The target is protein GlcG from Marinobacterium.

Target sequence: MSIAICDAGGHLLQFCRMDGAFVGSADIAMRKANTSAMFNAPSGVLGELVRKKALTGFELSNDGLMLFGGGLPIRIDGELIGAIGVSGGSAEQDVDVATEALEVLQ

Starting binder sequence: HDDDDRARPRRGSSARYVEKLLRLIRKAAENHDGVSPPFFEILVRLMRRMVRRFFPDDPERRREYDRALDELEAAFAQ

Predicted complex (target, then binder):
């Protein structure tokens, strides 16, 4: 499991990784956070949009997007201030953790 | 006091996932590497919420996790 928080520009602010996590889990968490910050949207919602609108290739933009659930934007008074990314579980589990973490951040 | 409820939805999956989060917090408490006190507090509060979400009908398990988290908070403060 990995958890990443970035600012609105996608710059990493906080990161934690469990020992024994596979190497790609860290990159996935950071990319989910970056994706959500860049598009001001949940990474999983962007993935559904790509499938629904036949936007194959969209994920190659911006040096690679992560279009799985687990990335959520962080907003204060409607303003995007950053994003969180969670990896290491199913997409649903990662979204659950990211959602609860947003409640803690307020 | 567990009776004949043999098939719980999300049985091993939820427990394994919560244990992964506990291991992440334990690593943060033991290493302090790159984990700020405000971020560690967020991780612990997140864990408490996840435990309540995944084990709403198991107060003994919730108390066990809360006790483990209290110990990790104390370790992090040193």
């Amino acid at each position: 499991m990995s958890i990443a928080i970035c600012d609105a520009g996608g710059h990493l602010l906080q990161f934690c990784r469990m020992d024994g996590a596979f190497v790609g889990s860290a990159d996935i968490a950071m990319r989910k956070a970056n994706t959500s910050a860049m598009f001001n949207a949940p990474s999983g919602v962007l993935g559904e949009l790509v499938r629904k609108k036949a936007l194959t290739g969209f994920e190659l933009s911006n040096d690679g997007l992560m279009l799985f659930g687990g990335g959520l934007p962080i907003r204060i008074d409607g303003e995007l201030i950053g994003a969180i990314g969670v990896s290491g579980g199913s997409a649903e589990q990662d979204v659950d953790v990211a959602t609860e973490a947003l409640e803690v951040l307020q | 006091h567990d009776d004949d409820d043999r098939a719980r939805p999300r049985r091993g999956s939820s427990a394994r996932y919560v244990e992964k989060l506990l291991r992440l917090i334990r690593k943060a408490a033991e290493n302090h590497d790159g984990v700020s006190p405000p971020f560690f507090e967020i991780l612990v509060r997140l864990m408490r919420r996840m435990v309540r979400r995944f084990f709403p009908d198991d107060p003994e398990r919730r108390r066990e996790y809360d006790r483990a988290l209290d110990e990790l908070e104390a370790a992090f403060a040193q």

All structures and binding outcomes described here are computed, and none has been measured.

## Variant 1: I42M

I42M, in the binder's second helix, ranks better than the starting design and becomes the baseline. The starting design cannot be placed reliably on the target, whereas this variant docks with M42 against target V104 and L105. Methionine is longer and more flexible than isoleucine, which may help it reach this hydrophobic patch.

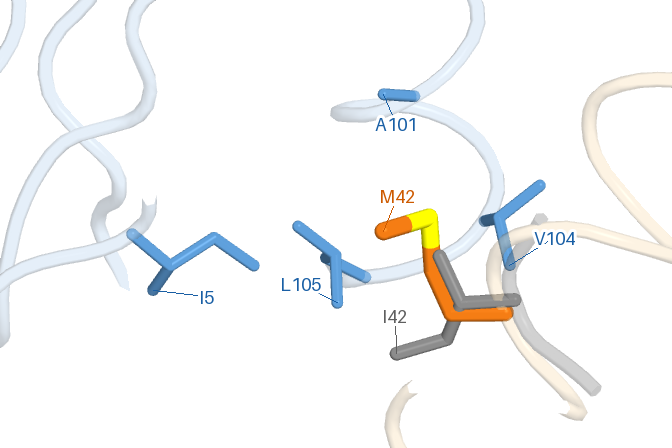
I42M beside target I5, A101, V104 and L105, with the old side chain in gray, the new one in orange and target residues in blue. Here and below, any dashes link polar atoms that lie close in one sampled model; the text counts only contacts that most of the models share.

## Variant 2: M50K

The calculation disfavors M50K, also in helix 2, and it is dropped. M50 lies against target V97 and E100. Lysine keeps both contacts and adds salt bridges to target D96 and E100. The new ion pairs apparently do not repay the cost of partly burying a charge beside V97.

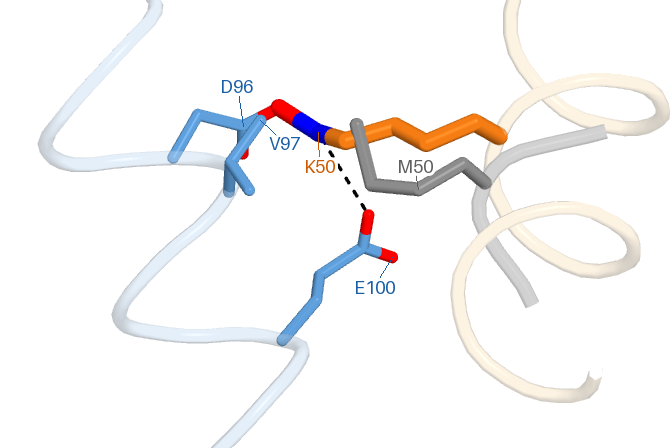
M50K with target D96, V97 and E100.

## Variant 3: S36N/R45A/L46F

S36N/R45A/L46F ranks far worse and is not kept. The model no longer finds a dependable pose. In the baseline, loop residue S36 hydrogen-bonds to target Q14, while in helix 2, R45 rests on target V104 and L46 on V97, E100 and A101. Phenylalanine may crowd that surface and alanine may leave V104 uncovered, but the three effects cannot be separated.

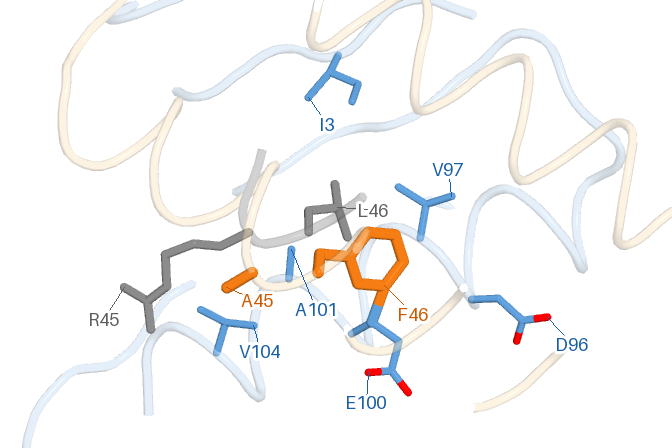
L46F and R45A with target I3, D96, V97, E100, A101 and V104.

## Variant 4: A28L/F54W

Predicted affinity rises with A28L/F54W, and both mutations enter the baseline. In helix 1, position 28 only grazes target C16 as either residue. In helix 2, F54 just brushes target D96, whereas W54 covers Q93, D96 and V97 and hydrogen-bonds to D96. Binder S13 also gains a hydrogen bond to target Q93. The larger ring and its NH donor plausibly explain the gain, though L28 may contribute.

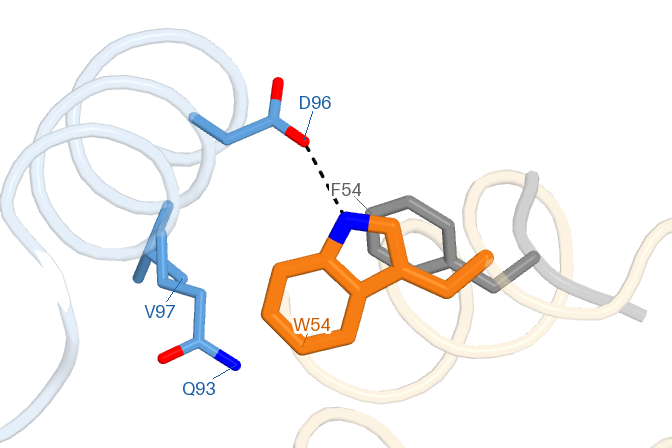
F54W with target Q93, D96 and V97.

## Variant 5: K20R/L46V/R53K

K20R/L46V/R53K ranks better, and all three mutations are carried forward. In helix 1, R20 keeps lysine's contact with target M18 and adds a hydrogen bond to the backbone of G88, a good use of arginine's extra donors. In helix 2, the smaller V46 retains target A101 but gives up V97 and E100, and K53 preserves the salt bridges to D96 and E100 with less packing. No single mutation can be credited.

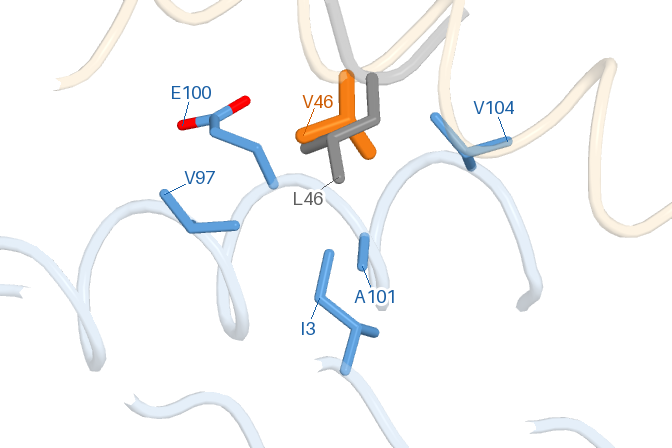
L46V with target I3, V97, E100, A101 and V104.

## Variant 6: L21V

With L21V, in helix 1, predicted affinity falls sharply, so the baseline stands. L21 sits against target M1, and the valine variant has no reliable docked position. Valine may be too short to reach M1, and its β-branching is also less suited to a helix.

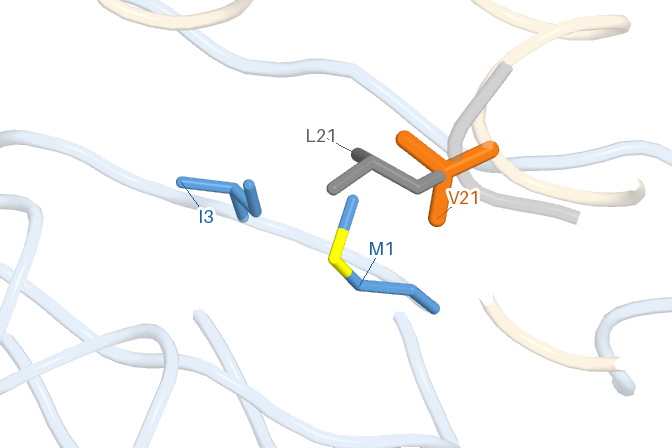
L21V with target M1 and I3.

## Variant 7: F39D

F39D, in helix 2, is strongly disfavored by the calculation and is discarded. F39 spreads across target I3, I5, Q14 and C16, a largely nonpolar strand surface. With aspartate, no convincing complex forms, probably because a small charged group neither covers this patch nor tolerates burial in it.

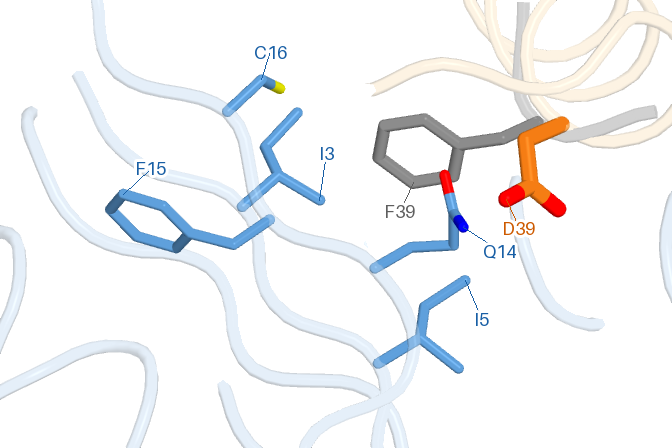
F39D, with the variant laid onto the earlier design's pose, beside target I3, I5, Q14, F15 and C16.

## Variant 8: W54V

W54V ranks worse, and tryptophan stays. W54 leans on target Q93 and D96 and hydrogen-bonds to D96, while valine makes no lasting contact with the target. Neighboring binder K53 also loses its salt bridge to target E100. This end of helix 2 seems to need a side chain with reach.

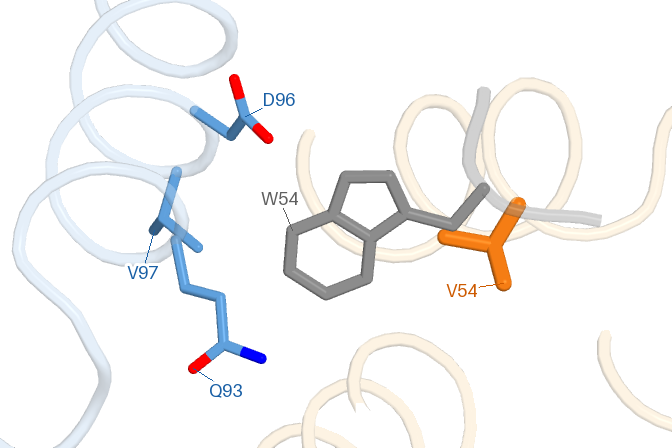
W54V with target Q93, D96 and V97.

## Variant 9: L43E

Predicted affinity drops steeply with L43E, in helix 2, and the mutation is rejected. L43 only skims target I3 and C16, yet glutamate leaves the binder without a credible pose. So light a contact hardly explains the loss. The charge may disturb the nonpolar patch beside binder F39, or the binder's own core.

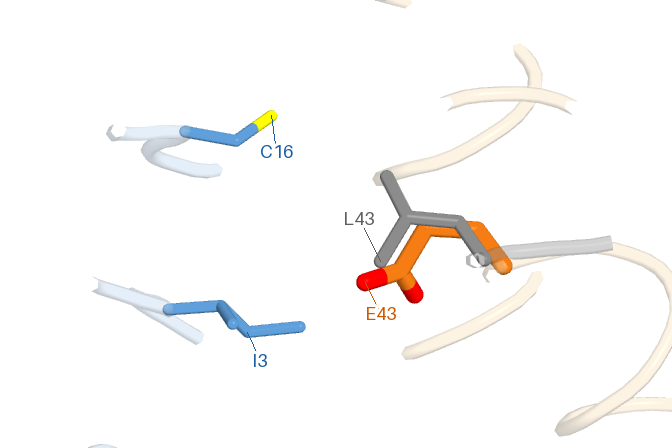
L43E with target I3 and C16.

## Variant 10: Y17M

Y17M, in helix 1, ranks far worse and leaves the baseline unchanged. Y17 nestles among target M1, G89, Q93 and V97 and hydrogen-bonds to D94. Methionine keeps only M1 and Q93. Along the same helix, R20 loses its bond to target G88, L21 its contact with M1, and K27 its bond to R17. The ring and hydroxyl therefore appear to anchor helix 1.

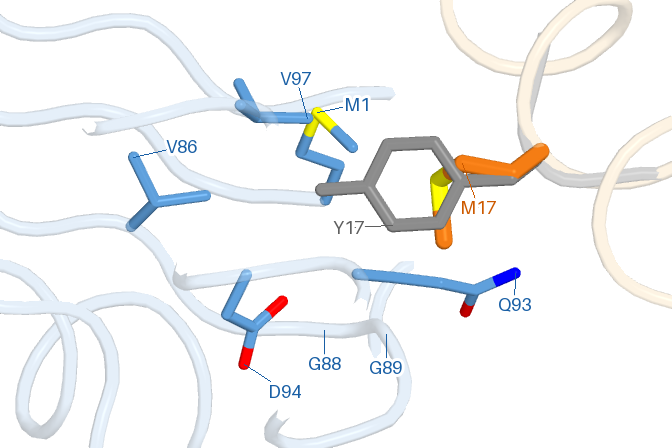
Y17M with target M1, V86, G88, G89, Q93, D94 and V97.

## Variant 11: K27Q/R45E/M50K

The calculation disfavors K27Q/R45E/M50K, and the set is not adopted. In helix 1, Q27 trades lysine's salt bridge with target D19 for a hydrogen bond to that residue's backbone. E45 touches target V104 as arginine does. K50 pairs with target D96 but loses methionine's contact with V97, and binder K53 loses its own bridge to D96. M50K is a suspect, given variant 2, although the other mutations could share the blame.

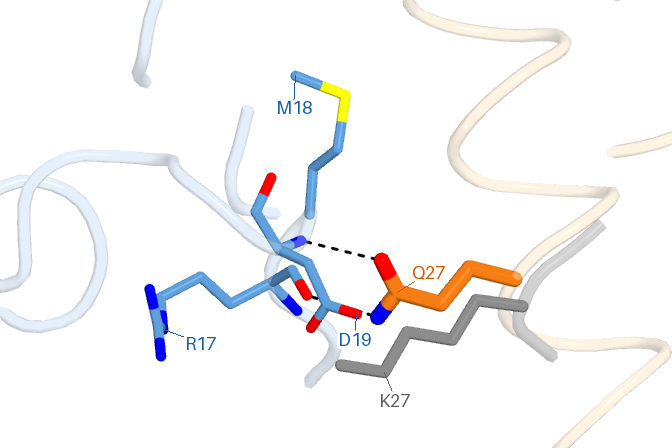
K27Q with target R17, M18 and D19.

## Variant 12: K27Q

K27Q alone is favored by the calculation and joins the baseline. K27 hydrogen-bonds to the backbone of target R17 and forms a salt bridge with D19. Glutamine keeps the R17 bond and hydrogen-bonds to both the backbone and side chain of D19, while binder L24 gains contact with target M18. An amide, able to donate and accept, seems to fit this edge better than a charge. The loss in variant 11 thus points to R45E, M50K or both.

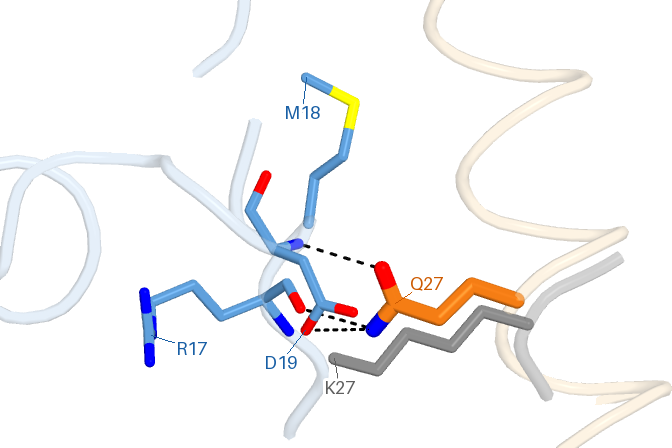
K27Q with target R17, M18 and D19.

## Variant 13: G12A/M50K/E64A

G12A/M50K/E64A ranks far worse and is set aside. Position 12 in helix 1 and position 64 in helix 3 make no persistent target contact before or after. K50 again pairs with target D96 and gives up V97, while binder K53 loses its bridge to D96 and W54 its contact with target Q93. The two lysines may compete for D96, though the alanines could also act through the binder's fold.

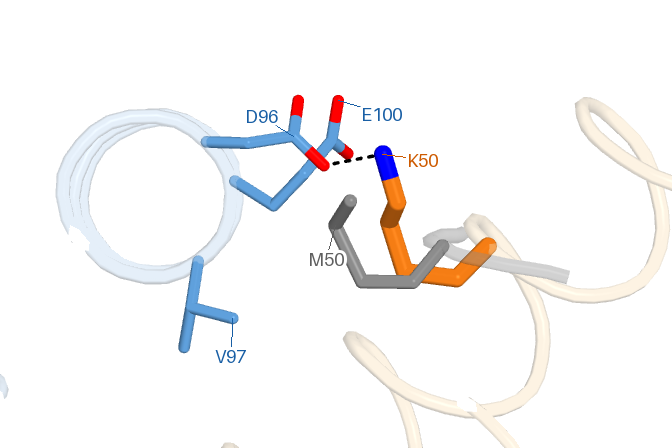
M50K with target D96, V97 and E100.

## Variant 14: D5P/L21F

D5P/L21F ranks about level with the baseline, which is retained. Position 5, in a loop, stays clear of the target. F21 keeps leucine's contact with target M1 and extends to I3. Taken with L21V, this suggests that position 21 needs at least leucine's reach, with no evident reward for more bulk.

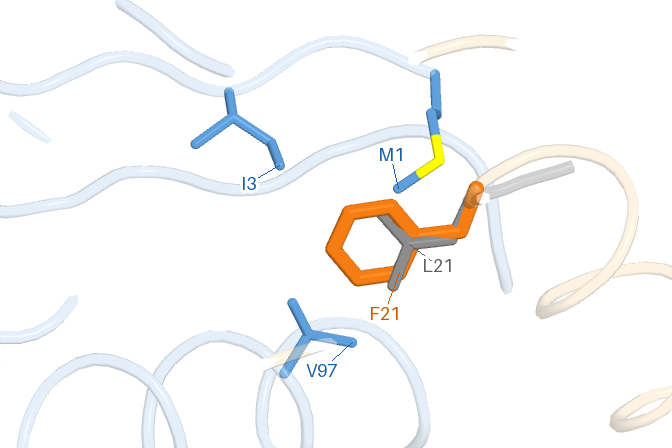
L21F with target M1, I3 and V97.

## Variant 15: R10E/S14R

Predicted affinity is essentially unchanged by R10E/S14R, and neither mutation is kept. Loop position 10 has no stable target contact with either charge. In helix 1, S14 grazes target Q93, and arginine grazes Q93 and D96, while binder S13 loses its backbone hydrogen bond to Q93. Both mutated positions seem peripheral to the interface.

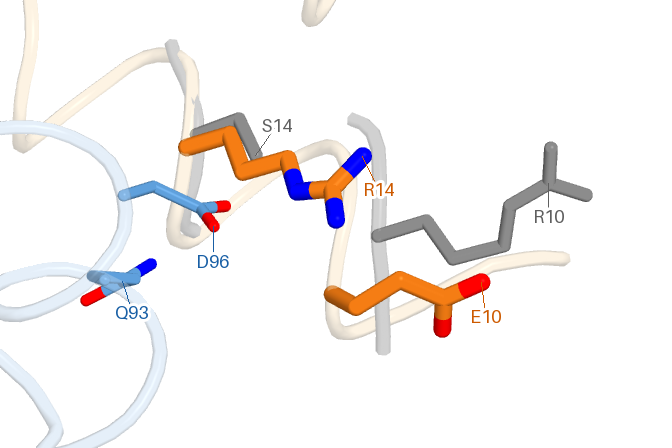
S14R and R10E with target Q93 and D96.

## Variant 16: L24E/M42I

L24E/M42I is heavily disfavored and is dropped. In helix 1, L24 contacts target M1, C16 and M18, of which glutamate keeps only M18. M42 contacts target I5, V104 and L105, of which isoleucine keeps only V104. The binder shifts on the target, and Y17 loses its hold on target M1 and D94. Both mutations reduce hydrophobic coverage, and either could drive the loss.

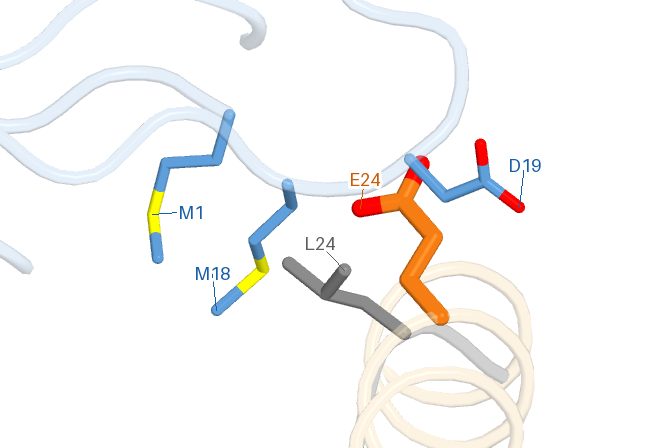
L24E, with the old binder laid onto the new pose, beside target M1, M18 and D19.

## Variant 17: L21F/R62Q

The calculation has no real preference between L21F/R62Q and the baseline, so the baseline holds. F21 again adds target I3 to its contact with M1, and position 62, in helix 3, stays off the interface. Binder R10 gains salt bridges to target E92 and D96, but the added contacts bring no net predicted benefit.

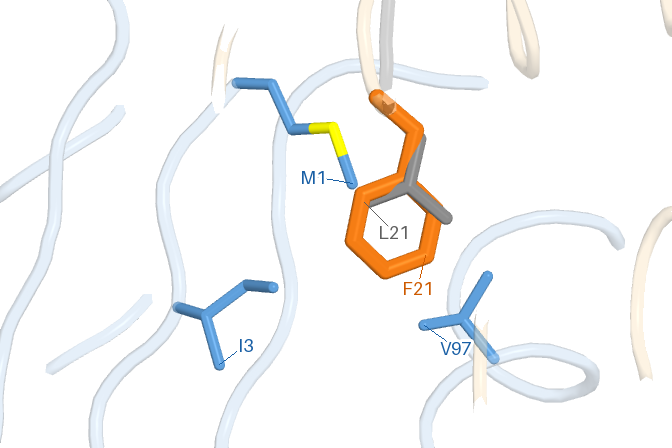
L21F with target M1, I3 and V97.

## Variant 18: S14R/G34Q/M50K

With S14R/G34Q/M50K, predicted affinity falls a long way, and none of the three is kept. R14 loses serine's faint contact with target Q93. Loop residue G34 brushes target Q14 and F15, and glutamine brushes only F15. K50 forms salt bridges to target D96 and E100 but leaves V97, and the hydrogen bond from binder Y17 to target D94 disappears. Every variant with M50K ranks worse, although replacing a flexible loop glycine may add to the cost here.

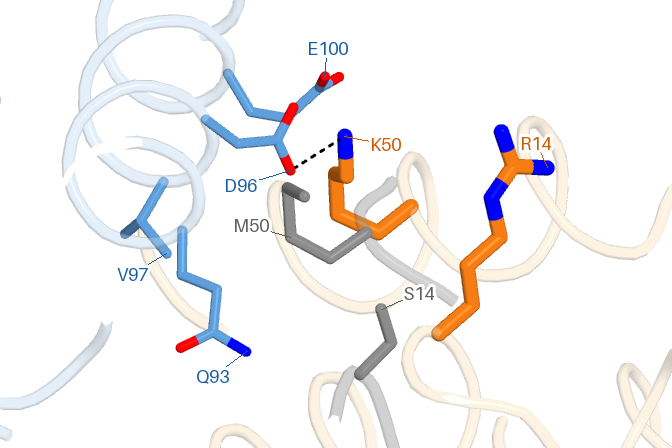
M50K and S14R with target Q93, D96, V97 and E100.

## What the target wants

The best design overall is variant 12, which carries K20R/K27Q/A28L/I42M/L46V/R53K/F54W. It ranks far better than the start and has a confidently predicted interface.

Final binder sequence: HDDDDRARPRRGSSARYVERLLRLIRQLAENHDGVSPPFFEMLVRVMRRMVRKWFPDDPERRREYDRALDELEAAFAQ

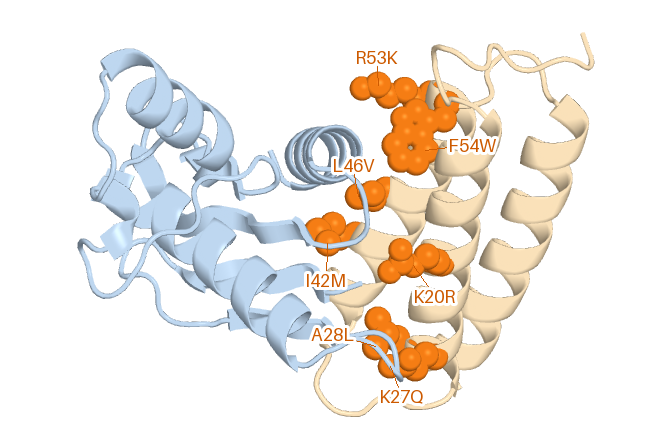
The final complex, with the target in pale blue, the binder in pale orange and side chains that differ from the start as orange spheres.

The predictions favor a hydrophobic center built from two binder helices. Helix 1 supplies a tyrosine at 17, lying against target M1 and V97 and bonding to D94, a leucine or phenylalanine at 21 for M1, and a leucine at 24 over M1, C16 and M18. Helix 2 supplies an aromatic ring at 39 over target I3, I5 and C16, a methionine at 42 reaching V104 and L105, a nonpolar residue at 43, and a methionine at 50 against V97.

Around that center, the predictions favor glutamine at binder position 27 for the edge at target R17 and D19, and tryptophan at 54 for Q93 and D96. Binder S13, R20 and S36 hydrogen-bond to target Q93, G88 and Q14, respectively, and R49 and K53 pair with the target's acidic helix, though their individual value is untested.

The calculation disfavors acids at binder positions 39 and 43, and possibly 24, along with valine at 21 or 54 and methionine at 17. It also disfavors lysine at 50, even though that lysine forms salt bridges with the target.